Fitting a minibinder to an M15 family metallopeptidase

The site on this Micrococcaceae M15 family metallopeptidase poses a mixed chemical problem. Leucines and tyrosines offer greasy surface, but they lie among threonines, exposed backbone and acidic side chains. A binder has to cover the nonpolar parts while giving buried polar groups partners to replace the water they lose. All structures and outcomes here are computed predictions, with no assay behind them.

The target sequence is MLRQSNGKVSSSMLAAVPWDKEKTLIAAPAVKDLTRLNTAFKKQFGKNLDIDLAYRTLDTQKYLYAELGSYIAAKPGTSNHGWGLAIDVPETYDYSFRGKYYKWLKANSHKYNWTHRKNLEEYRSDGSKNPYAEAWHFEYTGK

The starting minibinder, 75 residues long, is MTAKERRRKRRLFNKLVNVLERLVSLGKFEQADIVARLARAVHNDEVDIDEAEYFYEDDEFTVKIDGEWYFFDLS

Structure prediction before any mutation:
């Protein structure tokens, strides 16, 4: 991992998320803990954790920038996608700040070394709205 | 645009980005160009998001946009 660069993680250091039909990749060290999180989520809700986005190669980041420009620049807090250490869950109601999946994940994901960063929360510590809030982005914090 | 429509747009856009990642990684650049233009059209609100359909099966992503079906082999 330390000898890799953002978006150029070796294929031997990536693994498909086991329950994901689209075979989304994450860093191999993170897959066991994501699986533990999914087991708990499935126990709570009767379904697997949904994943929309995860690992992003540098080539695709460049391709998206050339085609879309501002989209890539407008996603603060997504730097760990290029390391395979971040996932985005779907932007549905249940995964929104008001939804049962977000609320459960926020309260429980840390038990499995996954976190929703404070700087992505709906409100800042002073109670003001966070303009950079993202309910969908979770990052791996294990080693 | 309603909150529901905004969520559908974001979900379709994210699916197209994930497919783009797979196509680029597989070296399927002609298909990647098509998907990237579809993603741009979705992002720019040039697509009737309520009529769009998509699904993933057997390493194939299928999407209907503005009455046209697109098929992307991700194997």
């Amino acid at each position: 991992m330390l000898r890799q660069s953002n978006g150029k993680v070796s294929s031997s250091m990536l693994a498909a998320v086991p329950w994901d039909k689209e075979k989304t990749l994450i860093a191999a060290p993170a897959v066991k803990d994501l699986t533990r999180l999914n087991t708990a989520f499935k126990k709570q809700f009767g379904k697997n954790l949904d994943i929309d986005l995860a690992y992003r190669t540098l080539d695709t980041q460049k391709y998206l920038y050339a085609e879309l420009g501002s989209y890539i620049a407008a996603k603060p807090g997504t730097s760990n996608h290029g390391w395979g250490l971040a996932i985005d869950v779907p932007e549905t109601y249940d995964y929104s700040f008001r939804g049962k999946y977000y609320k459960w994940l926020k309260a429980n994901s840390h038990k499995y070394n996954w976190t929703h960063r404070k700087n992505l929360e709906e409100y800042r510590s002073d109670g003001s709205k966070n303009p950079y809030a993202e309910a969908w982005h979770f990052e791996y914090t294990g080693k | 645009m309603t909150a529901k429509e905004r969520r559908r747009k974001r979900r379709l856009f994210n699916k197209l980005v994930n497919v783009l990642e797979r196509l680029v990684s597989l070296g399927k650049f002609e298909q990647a160009d098509i998907v990237a233009r579809l993603a741009r059209a979705v992002h720019n609100d040039e697509v009737d998001i309520d009529e769009a359909e998509y699904f993933y099966e057997d390493d194939e992503f299928t999407v209907k946009i503005d009455g046209e079906w697109y098929f992307f082999d991700l194997s």

The binder presents mainly its first two helices to the site. Every mutation is in the binder, and each mutant is built on the best design so far, called the parent.

We begin with Phe29His/Ala36Val, in the second helix. Phe29 only grazes target Tyr63, and Ala36 rests against target Glu67. The mutant's predicted affinity is higher than the parent's, so it becomes the new parent. His29 hydrogen bonds to Tyr63, while Val36 reaches both Tyr63 and Glu67. A polar partner for the tyrosine and fuller packing beside its ring could each help, and this mutant cannot separate them.

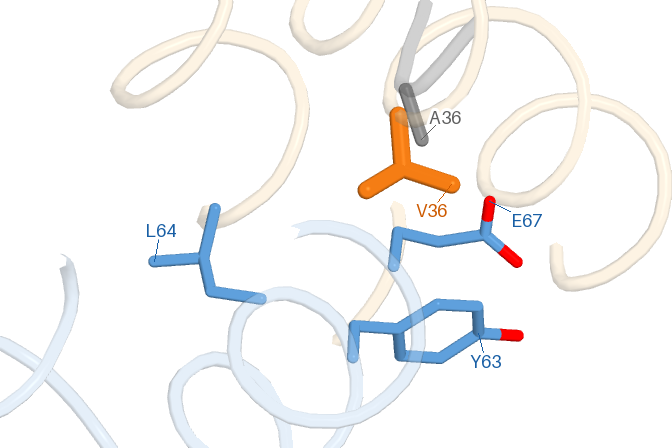
Ala36Val beside target Tyr63, Leu64 and Glu67, with the old side chain in gray, the new one in orange and target residues in blue. Throughout, dashed lines are the polar contacts of just the one model drawn; some don't hold up in repeat predictions, and the text doesn't count them.

Next comes Arg11Ala/Glu21Leu/Asp33Pro. Arg11 brushes target Asp52, and Asp33 hydrogen bonds to target Tyr63. Glu21 lies against target Arg56, Thr57 and Thr60, hydrogen bonding to both threonines and the Thr57 backbone. The mutations leave the binder's predicted hold far looser, and no reliable bound arrangement emerges. Leucine cannot make the glutamate's hydrogen bonds, and proline tends to disrupt a helix, so there is more than one plausible cause.

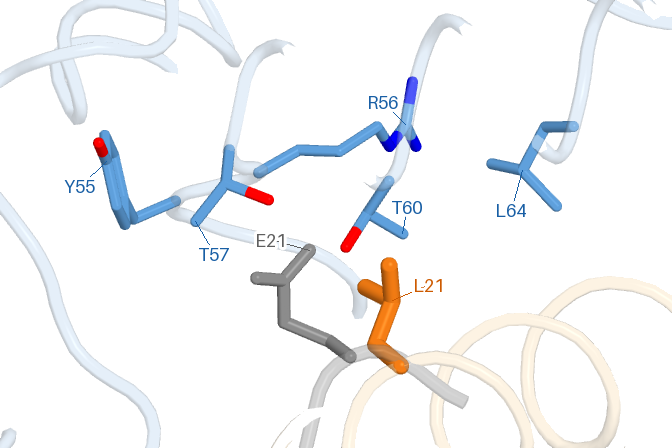
Glu21Leu with target Tyr55, Arg56, Thr57, Thr60 and Leu64.

Arg11Phe/Asp33Asn/Tyr56Phe alters the same arginine and aspartate, plus a strand tyrosine that leans on target Glu22. Relative to the parent, it is predicted to leave complex formation about unaffected, and the parent stays. Phe11 settles against target Pro90 and Tyr93, but Asn33 loses the hydrogen bond to Tyr63 and Phe56 has no lasting contact. Gains and losses may cancel, or all may be minor.

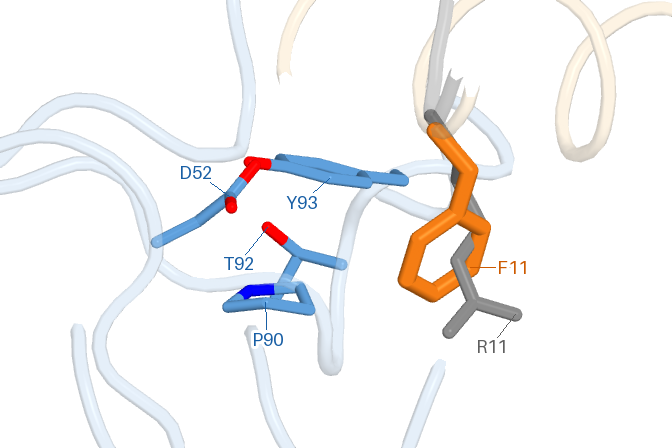
Arg11Phe with target Asp52, Pro90, Thr92 and Tyr93.

Glu21Ser/Arg40Leu replaces the glutamate at the target's threonines, along with an arginine that lies across target Glu67 and Leu68 and forms a salt bridge with Glu67. The computed binding outlook is strongly negative, and the complex cannot be placed with confidence. Serine is probably too short to bridge the threonines, and leucine cannot pair with a carboxylate. Either loss could be responsible.

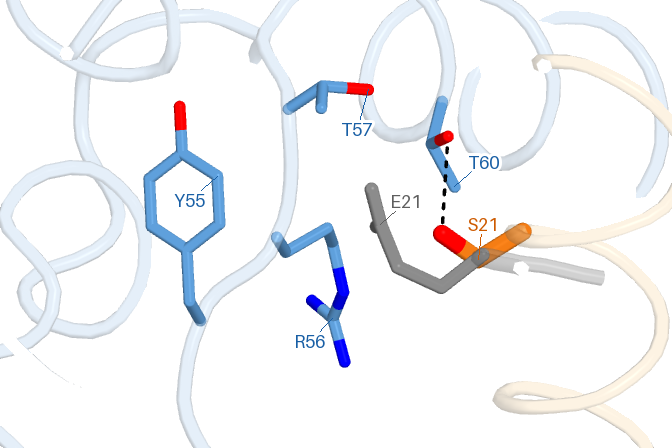
Glu21Ser with target Tyr55, Arg56, Thr57 and Thr60.

In Arg7Ile/Val36Ser/Arg40Trp, the outgoing Arg7 skims target Glu91 and Tyr93, Val36 sits against target Tyr63 and Glu67, and Arg40 holds its salt bridge. The modelled interaction is greatly weakened, again without a dependable structure. Serine gives up nonpolar surface and tryptophan exchanges charge for bulk, so the second helix may lose its seat, although Ile7 cannot be excluded.

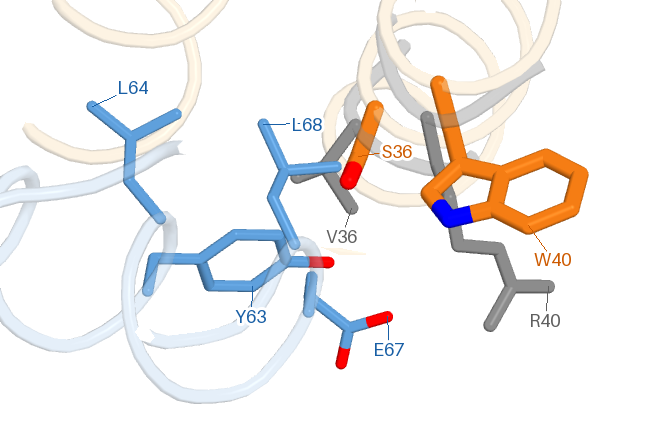
Val36Ser and Arg40Trp with target Tyr63, Leu64, Glu67 and Leu68.

Now consider Arg7Phe/Glu21Gln/Asp73Asn. Arg7 has only its glancing contacts, Glu21 bonds to the target's threonines, and Asp73, on a strand, makes no regular contact. Should these mutations be made, recognition is expected to improve, and this mutant becomes the parent. Phe7 packs against target Pro90 and Tyr93. Gln21 keeps the threonine bonds and adds one to the backbone of target Tyr55, plausibly because an amide donates as well as accepts. Binder Asp33 loses its bond to Tyr63, and Asn73 stays clear of the target. Both the ring and the amide are candidates for the gain.

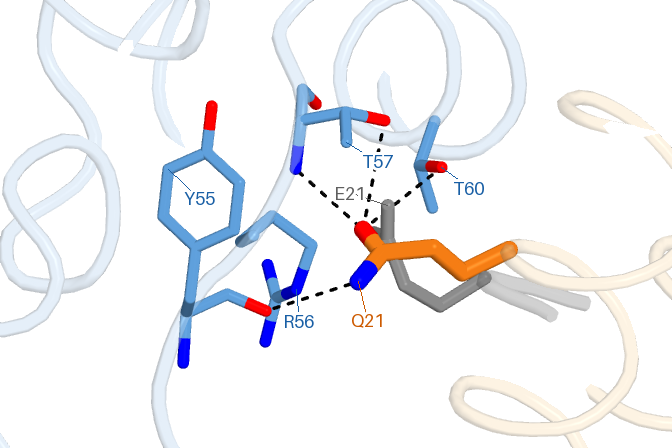
Glu21Gln with target Tyr55, Arg56, Thr57 and Thr60.

Ala3Glu changes a residue near the start of the first helix that scarcely reaches target Asp94. Its computed affinity is higher than the parent's, and it is carried forward. Glu3 itself makes no persistent contact, so direct pairing does not explain the result. Nearby, binder Arg6 gains a salt bridge to target Glu91, and Phe7 shifts from Pro90 toward Glu91 and Thr92, while Arg6 and Arg10 lose some packing on target tyrosines. The glutamate may stabilize or reposition this end of the helix.

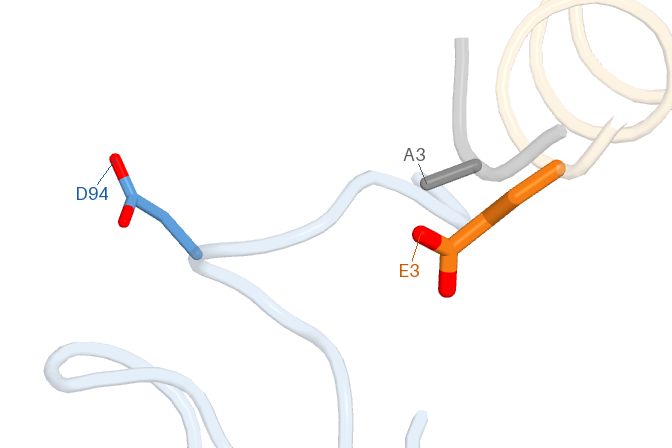
Ala3Glu with target Asp94.

Asp33Glu lengthens a side chain that now only brushes target Tyr63. It leaves the predicted hold about as it was, and is not adopted. Glu33 packs against the tyrosine but also brings its negative charge near target Glu67, and the binder's Arg6 salt bridge disappears. Repulsion may offset the added packing.

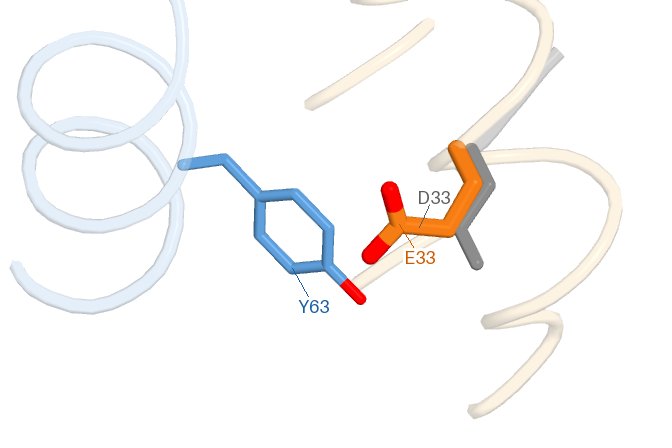
Asp33Glu with target Tyr63.

Arg10Tyr replaces a first-helix arginine that lies along target Glu91 and forms a salt bridge with it. Relative to the parent, it is predicted to disfavor complex formation. Tyr10 still touches Glu91 but has no charge to offer, and binder Arg6 and Arg11 lose their bridges to target Glu91 and Asp50. This single mutation suggests that contact alone is a poor substitute for positive charge here.

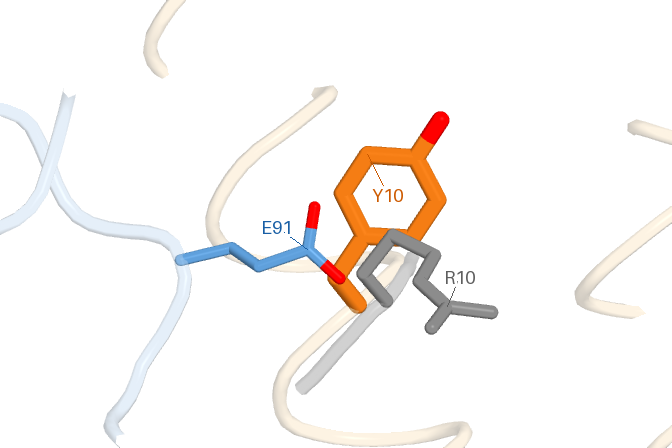
Arg10Tyr with target Glu91.

Next is Arg11Lys/Lys15Glu/Val36Ala. In this parent Arg11 forms salt bridges with target Asp50 and Asp52, Lys15 pairs with target Glu22, and Val36 packs against target Tyr63 and Glu67. The predicted outlook for binding is strongly negative, with no trustworthy complex to inspect. Charge reversal opposite Glu22 is a natural suspect, but the packing lost at position 36 and the shorter side chain at 11 come with it.

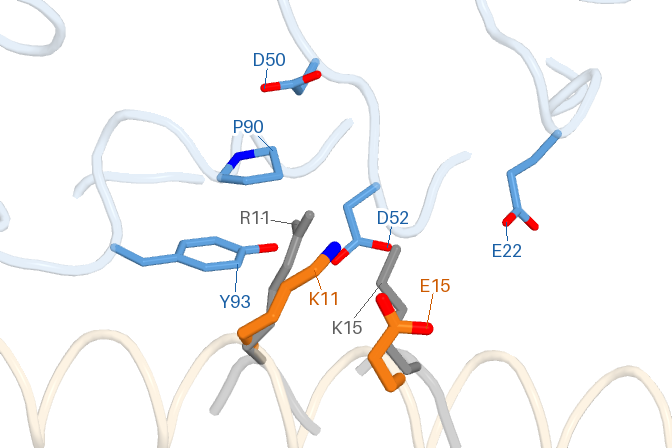
Arg11Lys and Lys15Glu with target Glu22, Asp50, Asp52, Pro90 and Tyr93.

Arg10Phe/Asn14Gln/Asp59Glu changes the arginine paired with target Glu91, an asparagine that hydrogen bonds to target Asp52 and touches Leu53, and a binder loop aspartate paired with target Lys23. The computed interaction is much weakened. Binder Glu59 keeps its salt bridge, but Phe10 and Gln14 retain only packing. Position 10 again loses its charge, and glutamine may be too long for the asparagine's hydrogen bond.

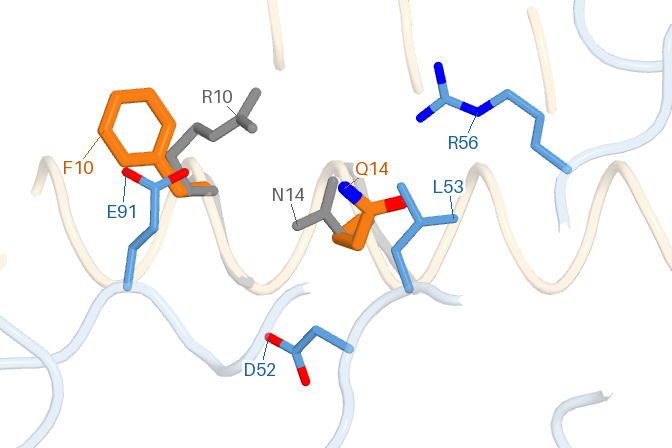
Asn14Gln and Arg10Phe with target Asp52, Leu53, Arg56 and Glu91.

Arg6Met/Arg11Pro removes the arginine paired with target Glu91 from position 6 and the one paired with target Asp50 and Asp52 from position 11. With these mutations, recognition is expected to deteriorate sharply. Both new residues make only faint contact, and binder Asn14 slips off target Leu53. Lost charge probably combines with distortion from a proline in mid-helix.

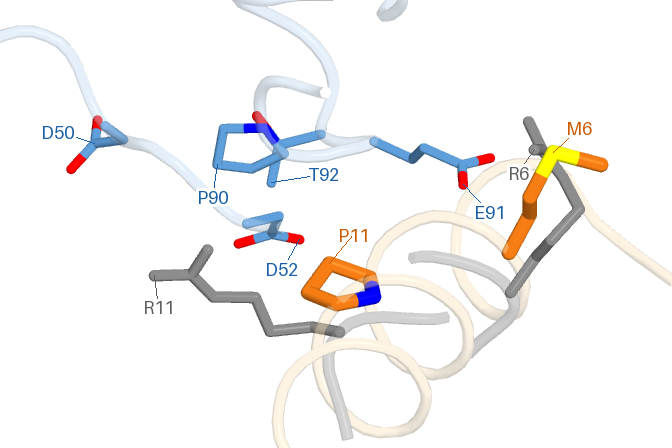
Arg11Pro and Arg6Met with target Asp50, Asp52, Pro90, Glu91 and Thr92.

Arg11Glu/Ala32Ile/Asp33Asn changes Arg11 again, together with Ala32, which rests on target Tyr63, and Asp33, which grazes it. Predicted affinity is far lower than the parent's. Glu11 hardly reaches Asp52, Asn33 loses contact, and although Ile32 still packs on Tyr63, binder His29 loses its hydrogen bond there. Repulsion from the target's aspartates and crowding at the tyrosine are both reasonable explanations.

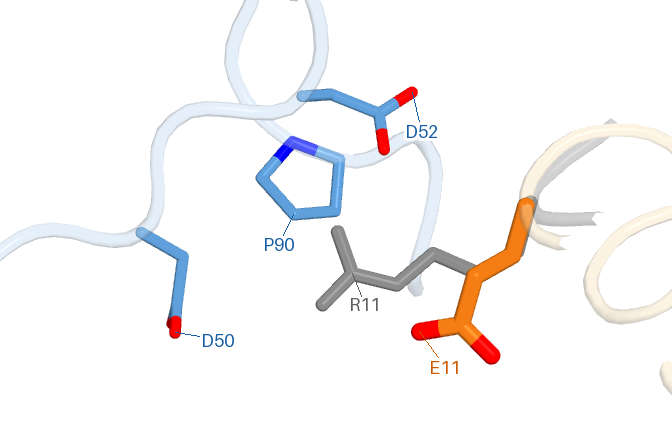
Arg11Glu with target Asp50, Asp52 and Pro90.

Gln21Glu restores the original residue where glutamine bonds to target Thr60 and the backbone of Tyr55 and Thr57. It leaves the modelled hold essentially unchanged, so Gln21 stays. Glutamate loses the Tyr55 bond but engages both threonines, while polar contacts farther along the helix rearrange. Either residue appears to suit this spot, which hints that Phe7 mattered more than Gln21 in their shared gain.

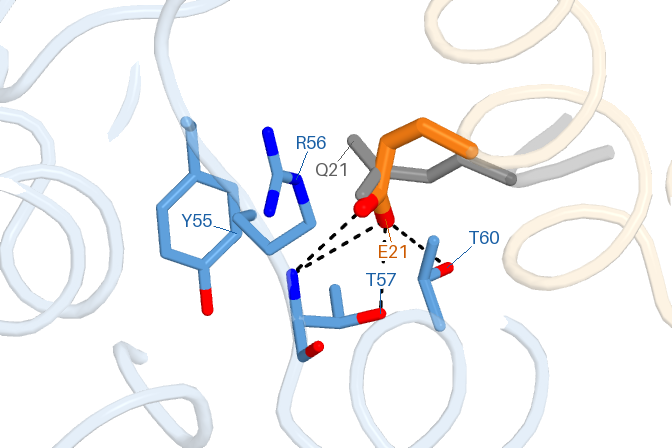
Gln21Glu with target Tyr55, Arg56, Thr57 and Thr60.

In Arg11Lys/Asp33Glu/Ile34Thr, the outgoing Arg11 bridges target Asp50 and Asp52, Asp33 brushes target Tyr63, and Ile34 has no stable contact. Relative to the parent, the mutant is predicted to favor complex formation, and it takes the parent's place. Lys11 packs and pairs with Asp52, Glu33 only skims Tyr63, and Thr34 stays off the target. Binder Val17 and Val36 gain packing on target Leu53 and Leu64, respectively. Asp33Glu alone was neutral, which points toward Lys11 or Thr34 without deciding between them. Lysine is evidently tolerated, shifting suspicion for the earlier Arg11Lys/Lys15Glu/Val36Ala result onto its companions.

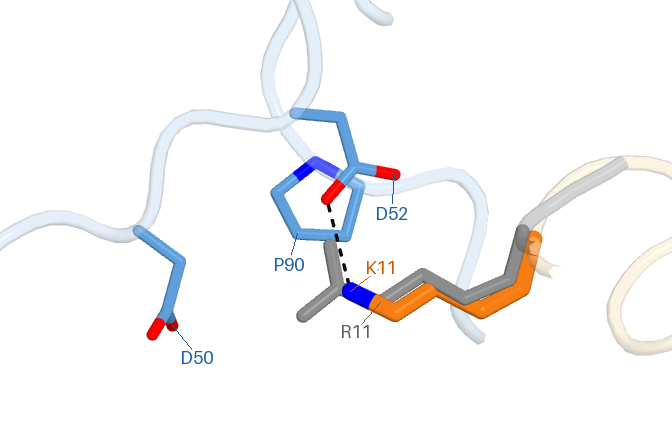
Arg11Lys with target Asp50, Asp52 and Pro90.

Val24Ala trims a first-helix residue that packs against target Asp59 and Tyr63. The computed binding outlook is strongly negative, and the parent is kept. Ala24 still touches Tyr63 but no longer reaches Asp59. With nothing else mutated, the likely lesson is that valine's branches fill space that a lone methyl group cannot.

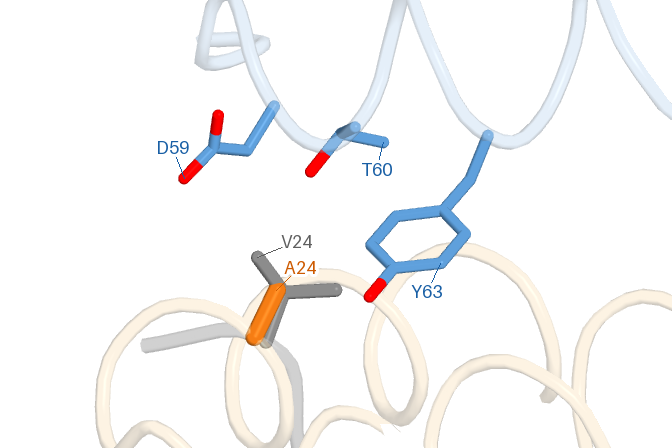
Val24Ala with target Asp59, Thr60 and Tyr63.

The best design overall carries Ala3Glu/Arg7Phe/Arg11Lys/Glu21Gln/Phe29His/Asp33Glu/Ile34Thr/Ala36Val/Asp73Asn. It is predicted to bind far better than the start, with a confidently modelled interface.

Its sequence is MTEKERFRKRKLFNKLVNVLQRLVSLGKHEQAETVVRLARAVHNDEVDIDEAEYFYEDDEFTVKIDGEWYFFNLS

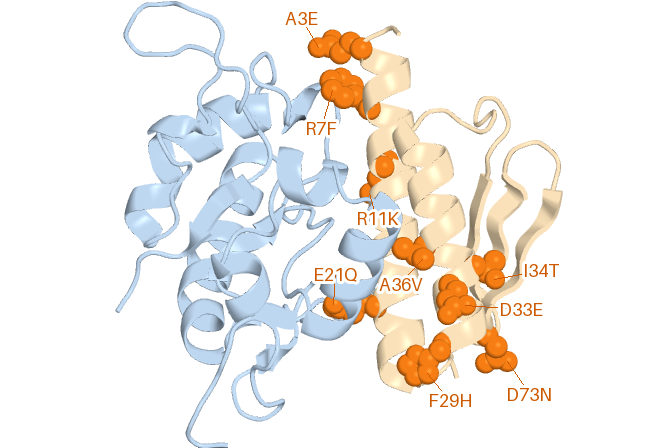
The final complex, with the target in pale blue, the binder in pale orange and side chains that differ from the start as orange spheres.

What does this target want? The predictions favor close nonpolar packing along the target helix bearing Tyr63, Leu64 and Leu68. Binder Val24 has the most direct support, with Val36 supported only by combined mutants. Phe13, Val17 and Leu20 complete that surface but were never varied. At its edges, binder His29 hydrogen bonds to Tyr63 and Arg40 pairs with target Glu67. Position 21 is best served by glutamine or glutamate, long enough to hydrogen bond with target Thr57 and Thr60.

Along the target's acidic loops, the predictions favor arginine at binder position 10 facing Glu91, lysine or arginine at 11 and asparagine at 14 facing Asp52, and lysine at 15 facing Glu22. Phenylalanine at 7 suits target Tyr93, and glutamate at 3 appears to help indirectly. They argue against shrinking Val24 or replacing Arg10 with an aromatic ring. Less certainly, since these mutations came in groups, they also argue against acids at 11 or 15, prolines within the helices, leucine or serine at 21, smaller residues at 36 and loss of the charge at 40.